Substitutions in an antibody Fv against a Bacteroidales MmcQ/YjbR family protein

A surface that sets aromatic and aliphatic side chains beside an acidic loop poses two chemical problems. Nonpolar groups favor burial, whereas carboxylates are costly to remove from water unless they find polar partners. The site considered here, on a MmcQ/YjbR family DNA-binding protein from Bacteroidales, had this mixed character. All structures and binding outcomes below are computed predictions, with no affinity measurements behind them.

Target sequence: MDLMDCRDYILSLPEVEESQSFDDEVVVYKIGGKWFAVVIFSRGGYLAVKCNPDRAIILRDRYSAITPAWHFNKRHWNDLLVAQLPDEVVKREIRHSYFCVVKKGVVPKSRRCELLVLASEAGIVDDAELFY

Starting Fv: VH: EVQLVESGGGLVKPGGSLRLSCAASGFDAGLSRMHWVRQAPGKGLEWVSSIKVLLGIPYYADSVKGRFTISRDNSGNSLFLQMNSLRVEDTAVYYCARSVALRVGGRKSLVIDNWGQGTLVTVSS VL: QSVLTQTPSASGTPGQRVTISCSGSRSNFGRLDIYWFQQFPGAAPQLLIYRNDERLSGVPARFSGSKSDTSASLAISGLRSEDEAHYYCAAFDKSRNAEVFGGGTKVTVL

Modelled complex:
Amino acid sequence: MDLMDCRDYILSLPEVEESQSFDDEVVVYKIGGKWFAVVIFSRGGYLAVKCNPDRAIILRDRYSAITPAWHFNKRHWNDLLVAQLPDEVVKREIRHSYFCVVKKGVVPKSRRCELLVLASEAGIVDDAELFY
Amino acid sequence: EVQLVESGGGLVKPGGSLRLSCAASGFDAGLSRMHWVRQAPGKGLEWVSSIKVLLGIPYYADSVKGRFTISRDNSGNSLFLQMNSLRVEDTAVYYCARSVALRVGGRKSLVIDNWGQGTLVTVSS
Amino acid sequence: QSVLTQTPSASGTPGQRVTISCSGSRSNFGRLDIYWFQQFPGAAPQLLIYRNDERLSGVPARFSGSKSDTSASLAISGLRSEDEAHYYCAAFDKSRNAEVFGGGTKVTVL
Repeated sequence: MDLMDCRDYILSLPEVEESQSFDDEVVVYKIGGKWFAVVIFSRGGYLAVKCNPDRAIILRDRYSAITPAWHFNKRHWNDLLVAQLPDEVVKREIRHSYFCVVKKGVVPKSRRCELLVLASEAGIVDDAELFY
Repeated sequence: EVQLVESGGGLVKPGGSLRLSCAASGFDAGLSRMHWVRQAPGKGLEWVSSIKVLLGIPYYADSVKGRFTISRDNSGNSLFLQMNSLRVEDTAVYYCARSVALRVGGRKSLVIDNWGQGTLVTVSS
Repeated sequence: QSVLTQTPSASGTPGQRVTISCSGSRSNFGRLDIYWFQQFPGAAPQLLIYRNDERLSGVPARFSGSKSDTSASLAISGLRSEDEAHYYCAAFDKSRNAEVFGGGTKVTVL
């Protein structure tokens, strides 16, 4: 996948909002007003995504193209060099980030439940439980 | 609602140092440029410094380069100005401000739309 | 580097039209988007006009902006006593990543 393919997949998730910096250097994807995926074009083909800390350590050991995020909390965020990863891995980590944000009390409980229902109806699942 | 609250102003002798703080809330600071703008007593507005908050990229007026340092905390919700080697001409009210990008037609304009209340810095013997 | 020059003062009686000018010292003025602030004594500046002539929501229609390649203007029609303030033009200079302010115009209502 390239970053345009990533954008299309991210925007296919329920209720995602896209925003840019003034100079279009930074593109942010939000759910419930919270960031879950970020492109910084000067990084060169990286997508920053949120990740469970234990999962993040395992992924960094398994894939050289997955590293601690340069501009975000390195415990909770990974940088994905998306062109050097299987498409399934990239899509899975995008979904995992989306659910990390939705599940961790980012929004009111009613809004959280609504988003989980919309995701379930779309067949979108968090593979976190299946990772191990 | 956007809020910007400055603190850390005071009286200092020439050659001294002060650190100003600005607490920001009610907006996505990470996509913003934030600024320090000062106003000497009875004078106009003077841009001092700006930062691209997420990337941490700073910009400075020539009058303060090498003496002042703009920074932010990890969350991007606090903005700082470290002022060293202070001079009498640095005496001013220091405002924290934010910019937004406003699109009119096919072009974006960057505009300061929100200011804090200001904090007074007095440099005097 | 970029300098915006304003007339230092303007005055009028209630109901009159007052015009404040802003100009640049260089040919790059035409490339700038001008915005205008109002500042009351003891208060922070407040945005009135952006992108030369766009009024911020909630700003009375009696405030208007205009721009040519060499100058910009803020006009206050139907002048009111509460319009007595300092007015600043400003621009973002993209080439320098810097904000630029005019010297300000004190508007007196009498």

The prefixes H: and L: mark the antibody's heavy and light chains, and unprefixed residues belong to the target. Numbering is sequential along each chain.

In the starting model, H:Asp28 and H:Leu31 of CDR-H1 lay against Trp35. In CDR-H2, H:Lys52 paired with Asp23, while H:Leu54 and H:Leu55 covered a patch around Val26 and Ile40. CDR-H3 and L:Phe92 met Phe22, and H:Lys108 paired with Asp24. Each mutant was compared with its parent sequence, the best design up to that point.

The H:G30R mutant outperformed the starting design in silico. Glycine at this CDR-H1 position had only grazed Trp35, whereas arginine packed against it, plausibly because a long cationic side chain suits an indole ring. H:Leu31 gained a main-chain hydrogen bond with Phe22, and H:Arg33 and H:Lys52 also settled against Phe22, although the three leucines each gave up one contact. This mutant became the parent sequence.

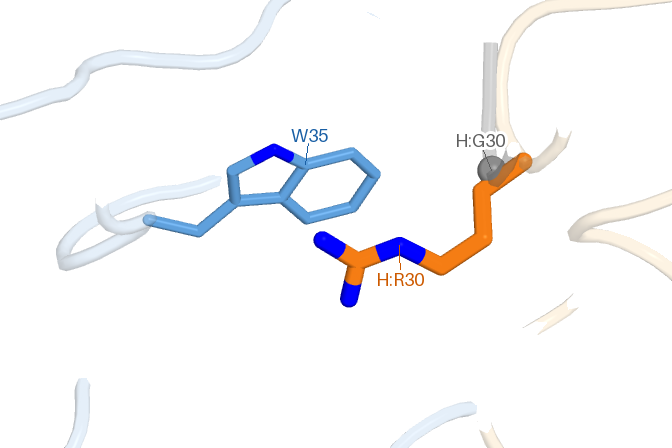
H:G30R beside Trp35, with the old residue in gray, the new side chain in orange and the target in blue. Throughout, dashed lines are the polar contacts of just the one model drawn; the text counts only contacts that most of the models share.

H:L31D made binding less likely, by the model. Leucine had rested on Ser21, Val28 and Trp35. Aspartate kept Trp35 and formed a salt bridge with Lys30, but lost the other packing and the main-chain bond to Phe22. New ion pairs here and elsewhere apparently did not repay the lost nonpolar burial.

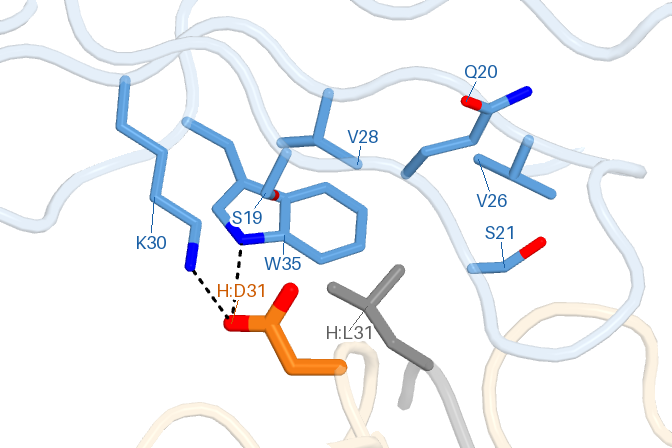
H:L31D with Ser21, Val28, Lys30 and Trp35.

H:L31Q underperformed by a wide margin in silico. Of leucine's contacts, glutamine retained only Trp35. Since its amide is neutral, the result suggested that polarity, even without charge, suited this spot poorly.

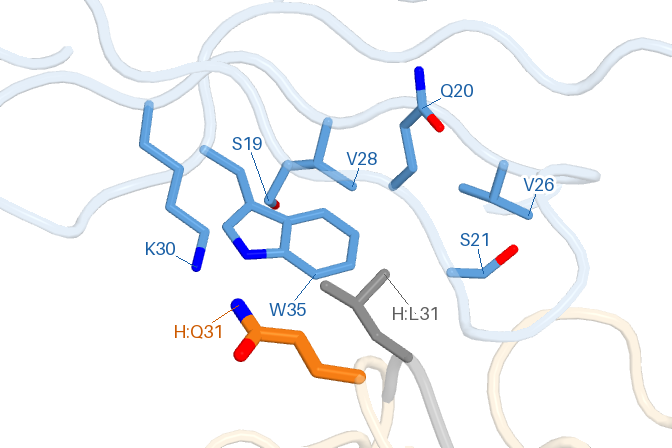
H:L31Q among Ser21, Val28, Lys30 and Trp35.

With H:L31S, the model judged binding far less likely. No reliable pose emerged, so the new contacts were unknown. Serine was probably too small and polar to fill leucine's place against Val28 and Trp35.

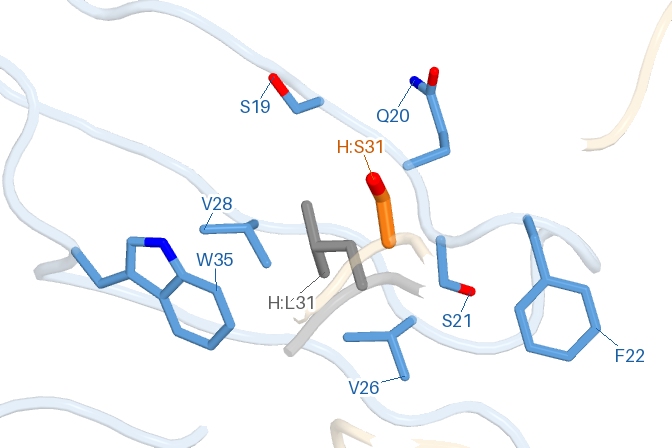
H:L31S laid onto the parent's pose, near Ser21, Phe22, Val28 and Trp35.

H:K108F, in CDR-H3, greatly underperformed in silico. Lysine had formed a salt bridge with Asp24, and the mutant could not be placed with confidence. A phenyl ring offers a carboxylate no countercharge, which may explain the loss.

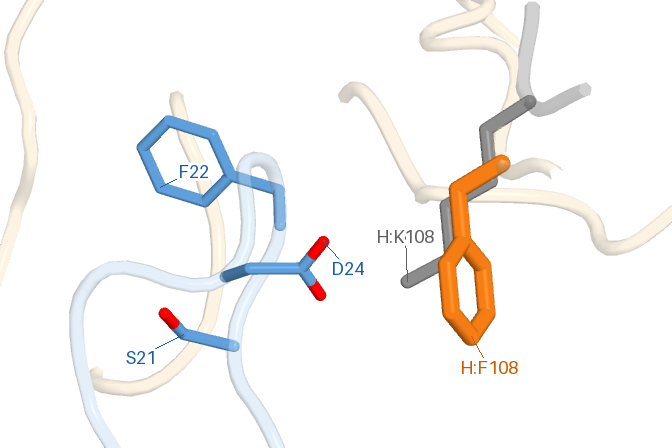
H:K108F beside Ser21, Phe22 and Asp24.

The H:D28R mutant was much less likely to bind, by the model. Aspartate had both packed against Trp35 and hydrogen-bonded to it. The mutant's pose was uncertain, but arginine cannot accept a hydrogen bond from the indole as a carboxylate can, and nearby Lys30 may have repelled it.

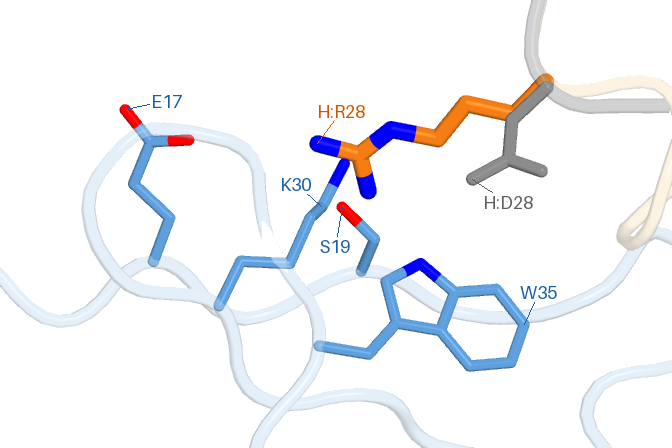
H:D28R overlaid on the parent's pose, with Glu17, Ser19, Lys30 and Trp35.

H:R33S, in CDR-H1, underperformed severely in silico. Arginine had lain against Phe22, and serine yielded no dependable complex. Its short side chain presumably could not cover the aromatic ring.

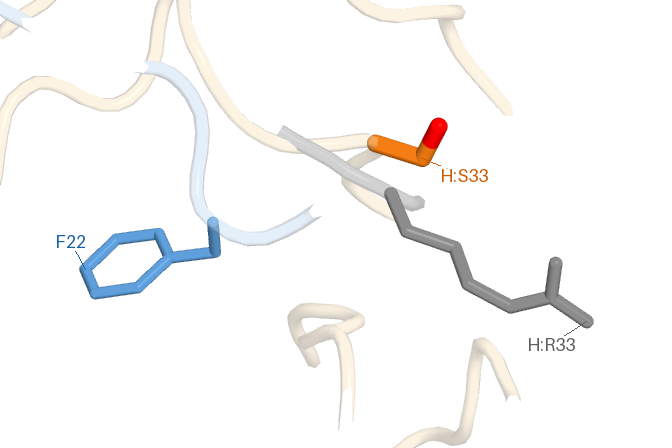
H:R33S next to Phe22.

By the model, H:D28L left the antibody far less likely to bind. Its orientation on the target was unresolved. Leucine is branched like aspartate but its side chain cannot hydrogen-bond to Trp35, suggesting that packing alone was insufficient here.

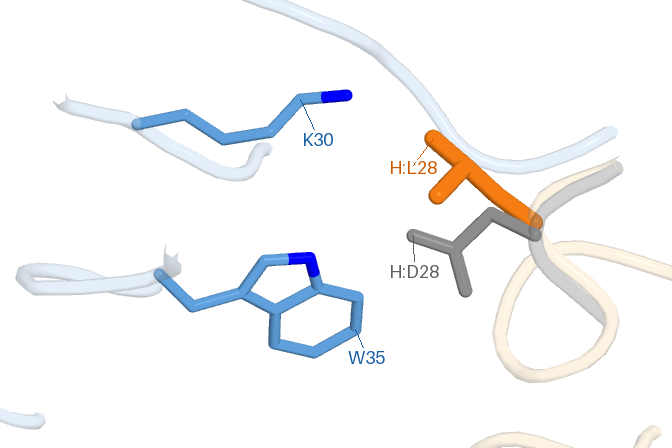
H:D28L laid onto the parent's pose, beside Lys30 and Trp35.

H:L31Y fell far short of the parent sequence in silico. No trustworthy pose was found. Tyrosine's large, rigid ring may not have fitted the space that leucine occupied among Ser21, Val28 and Trp35.

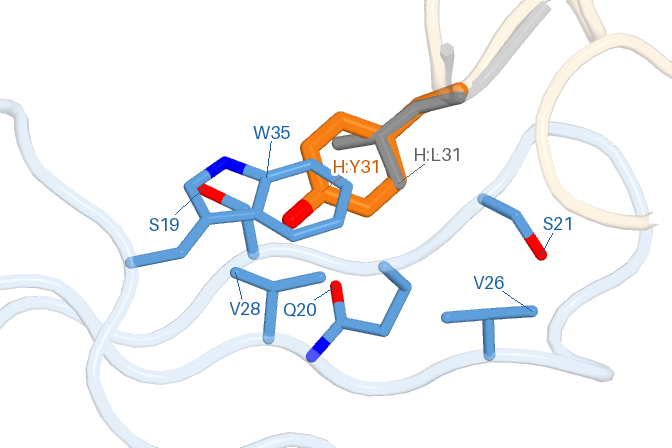
H:L31Y superimposed on the parent's pose, with Ser21, Val26, Val28 and Trp35.

H:S32R sharply lowered the modelled likelihood of binding. This CDR-H1 serine had only brushed Phe22, and the mutant had no well-defined pose, so the contacts did not explain the result. Crowding or distortion of the loop was one possibility.

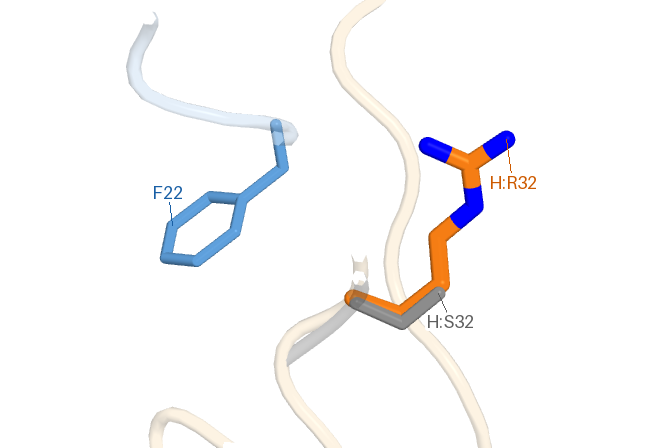
H:S32R placed on the parent's pose, near Phe22.

The CDR-H2 substitution H:L55R underperformed in silico. Arginine preserved leucine's packing against Ile40 and His71, and added a salt bridge with Glu25 and a hydrogen bond to Ser42. However, H:Asp28 left Trp35 for Lys30, and H:Leu31 lost Val28. The local gains seemed to be outweighed by the disturbance of CDR-H1, a reason to inspect the whole interface after any substitution.

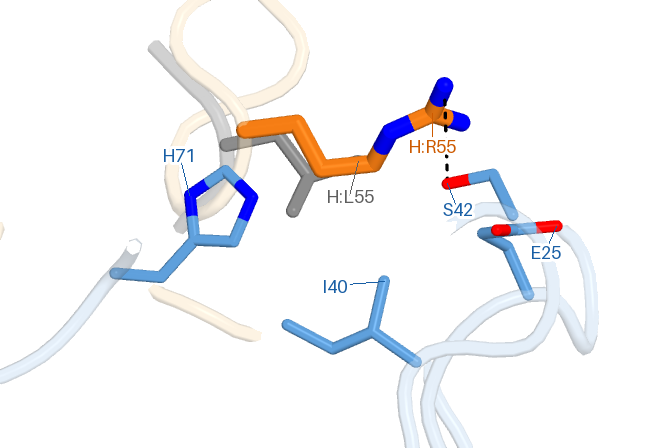
H:L55R with Glu25, Ile40, Ser42 and His71.

H:K108A was far less likely to bind than the parent sequence, by the model. The salt bridge with Asp24 disappeared, and alanine made no persistent contact with the target. With both a small and a large nonpolar replacement faring badly, loss of the amino group was the likely common cause.

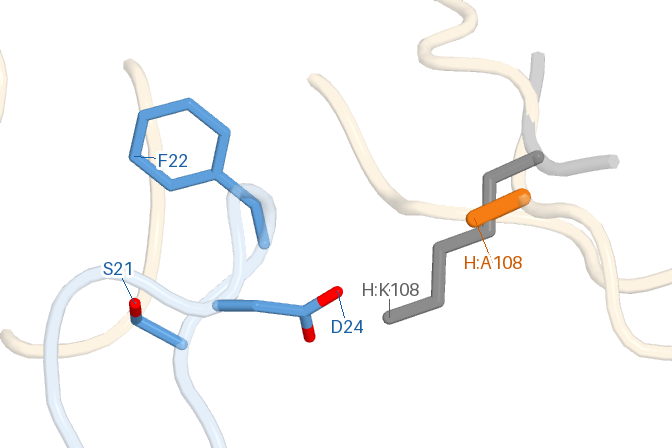
H:K108A near Ser21, Phe22 and Asp24.

In silico, H:L31F underperformed heavily. Leucine's contacts with Ser21, Val28 and Trp35 gave way to an uncertain pose. Because phenylalanine lacks tyrosine's hydroxyl and still fared poorly, the position appeared to select for size and shape as well as hydrophobicity.

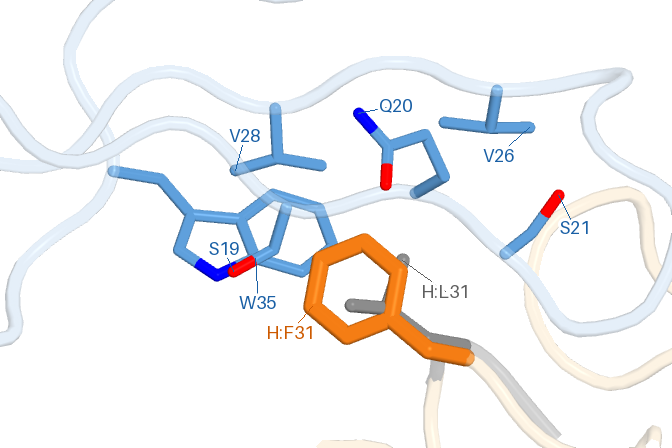
H:L31F overlaid on the parent's pose, among Ser21, Val26, Val28 and Trp35.

H:A101G, in CDR-H3, made binding more likely, by the model. Alanine and glycine both made only marginal contact with Phe22, so direct contacts did not account for the gain. H:Lys108 acquired a hydrogen bond to the backbone of Ser21, perhaps because removing the methyl group let the loop adjust. The substitution joined H:G30R in the parent sequence.

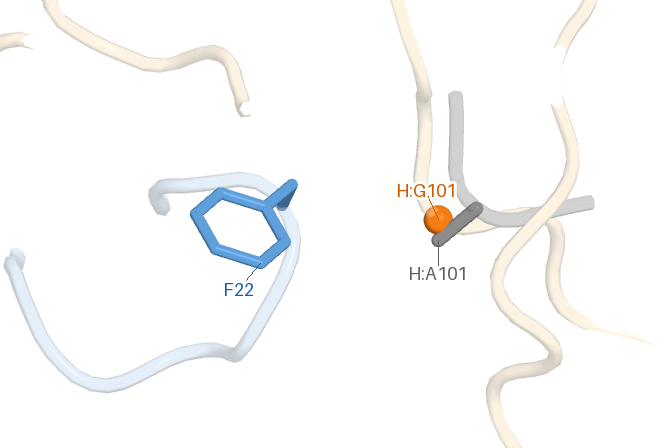
H:A101G beside Phe22.

H:R33A greatly underperformed this new parent in silico. It removed the side chain that had rested on Phe22, and no reliable pose remained. Together with the serine mutant, it suggested a need for arginine's reach, although neither mutant separated length from charge.

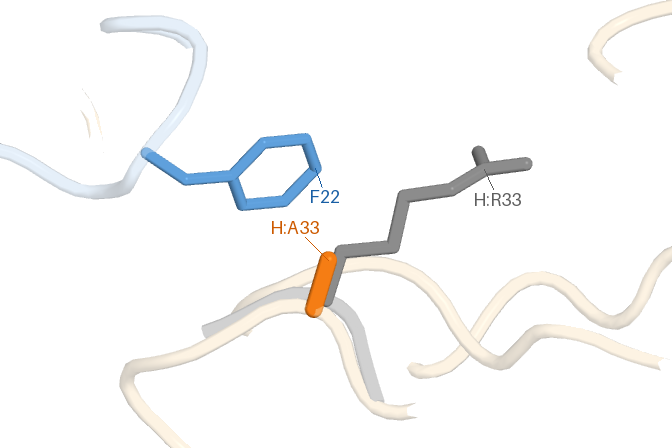
H:R33A laid onto the parent's pose, next to Phe22.

The model rated H:K108N less likely to bind. In this parent, lysine hydrogen-bonded to the backbones of Ser21 and Phe22, packed against Phe22 and Asp24, and paired with the Asp24 carboxylate. Asparagine kept only the hydrogen bond to Phe22. A short, neutral donor apparently did just part of lysine's work.

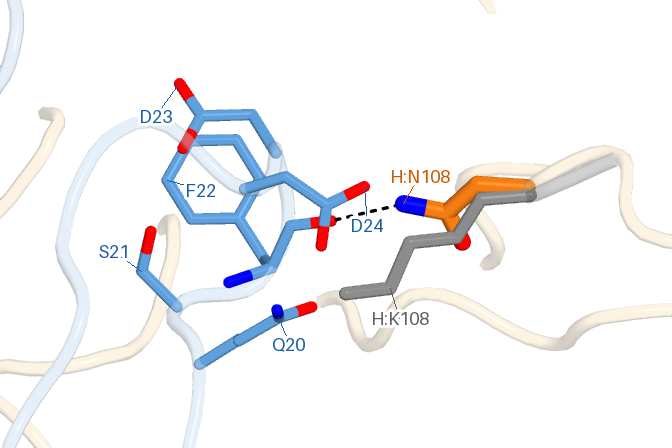
H:K108N with Gln20, Ser21, Phe22, Asp23 and Asp24.

H:L110I, in CDR-H3, outperformed the parent sequence in silico. Leucine had packed against Phe22, and isoleucine kept that contact while also reaching Asp23. As the two are isomers, the gain probably came from the shape given by moving the branch point. The substitution was retained.

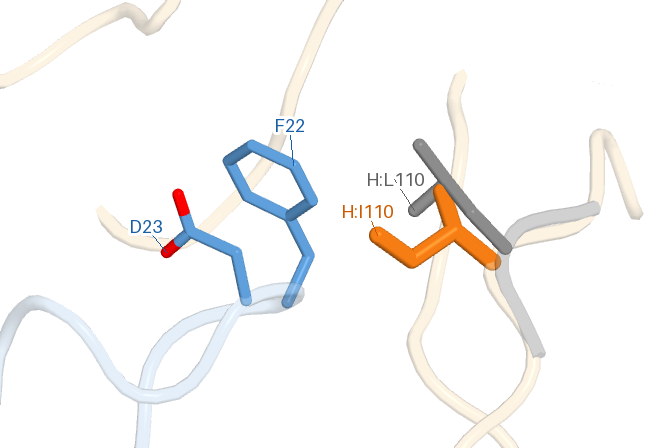
H:L110I beside Phe22 and Asp23.

The best design overall was H:G30R/A101G/L110I. It had a confidently predicted interface and, by the model, was far more likely to bind than the starting Fv.

Final Fv: VH: EVQLVESGGGLVKPGGSLRLSCAASGFDARLSRMHWVRQAPGKGLEWVSSIKVLLGIPYYADSVKGRFTISRDNSGNSLFLQMNSLRVEDTAVYYCARSVGLRVGGRKSIVIDNWGQGTLVTVSS VL: QSVLTQTPSASGTPGQRVTISCSGSRSNFGRLDIYWFQQFPGAAPQLLIYRNDERLSGVPARFSGSKSDTSASLAISGLRSEDEAHYYCAAFDKSRNAEVFGGGTKVTVL

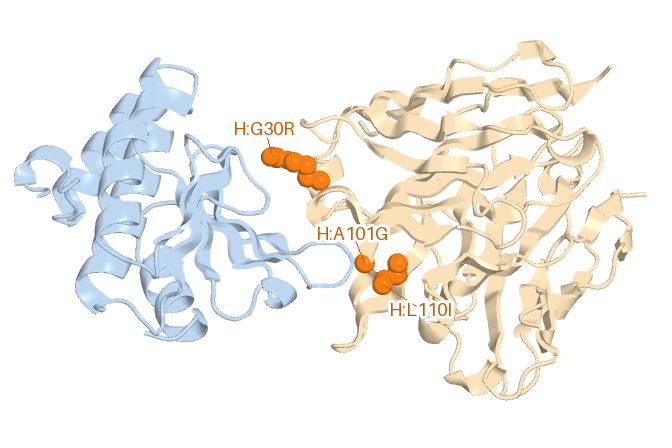
The final complex, with the target in pale blue, the Fv in pale orange and H:G30R/A101G/L110I as orange spheres.

For this target, the predictions favored a binder that covered Trp35 and Phe22 while supplying positive charge to Asp23 and Asp24. Around Trp35, they preferred a short hydrogen-bond acceptor at H:Asp28, a long side chain at H:Arg30 and a medium-sized aliphatic one at H:Leu31. The nonpolar H:Leu54 and H:Leu55 extended the interface over Val26, Ile40, His71 and Phe72. Around Phe22, they favored the reach of H:Arg33, the branching of H:Ile110 and the absence of a side chain at H:Gly101. The long, cationic H:Lys108 engaged both Asp24 and the loop backbone. H:Lys52 and H:Arg103 paired with Asp23 and Asp24, respectively, although these two positions, like H:Leu54, were never varied.

The predictions disfavored polar or aromatic replacements for H:Leu31, arginine or leucine in place of H:Asp28, shortening H:Arg33 and neutralizing H:Lys108. They also argued against adding positive charge merely because the site is acidic, since arginine in place of H:Ser32 or H:Leu55 lowered the modelled likelihood of binding.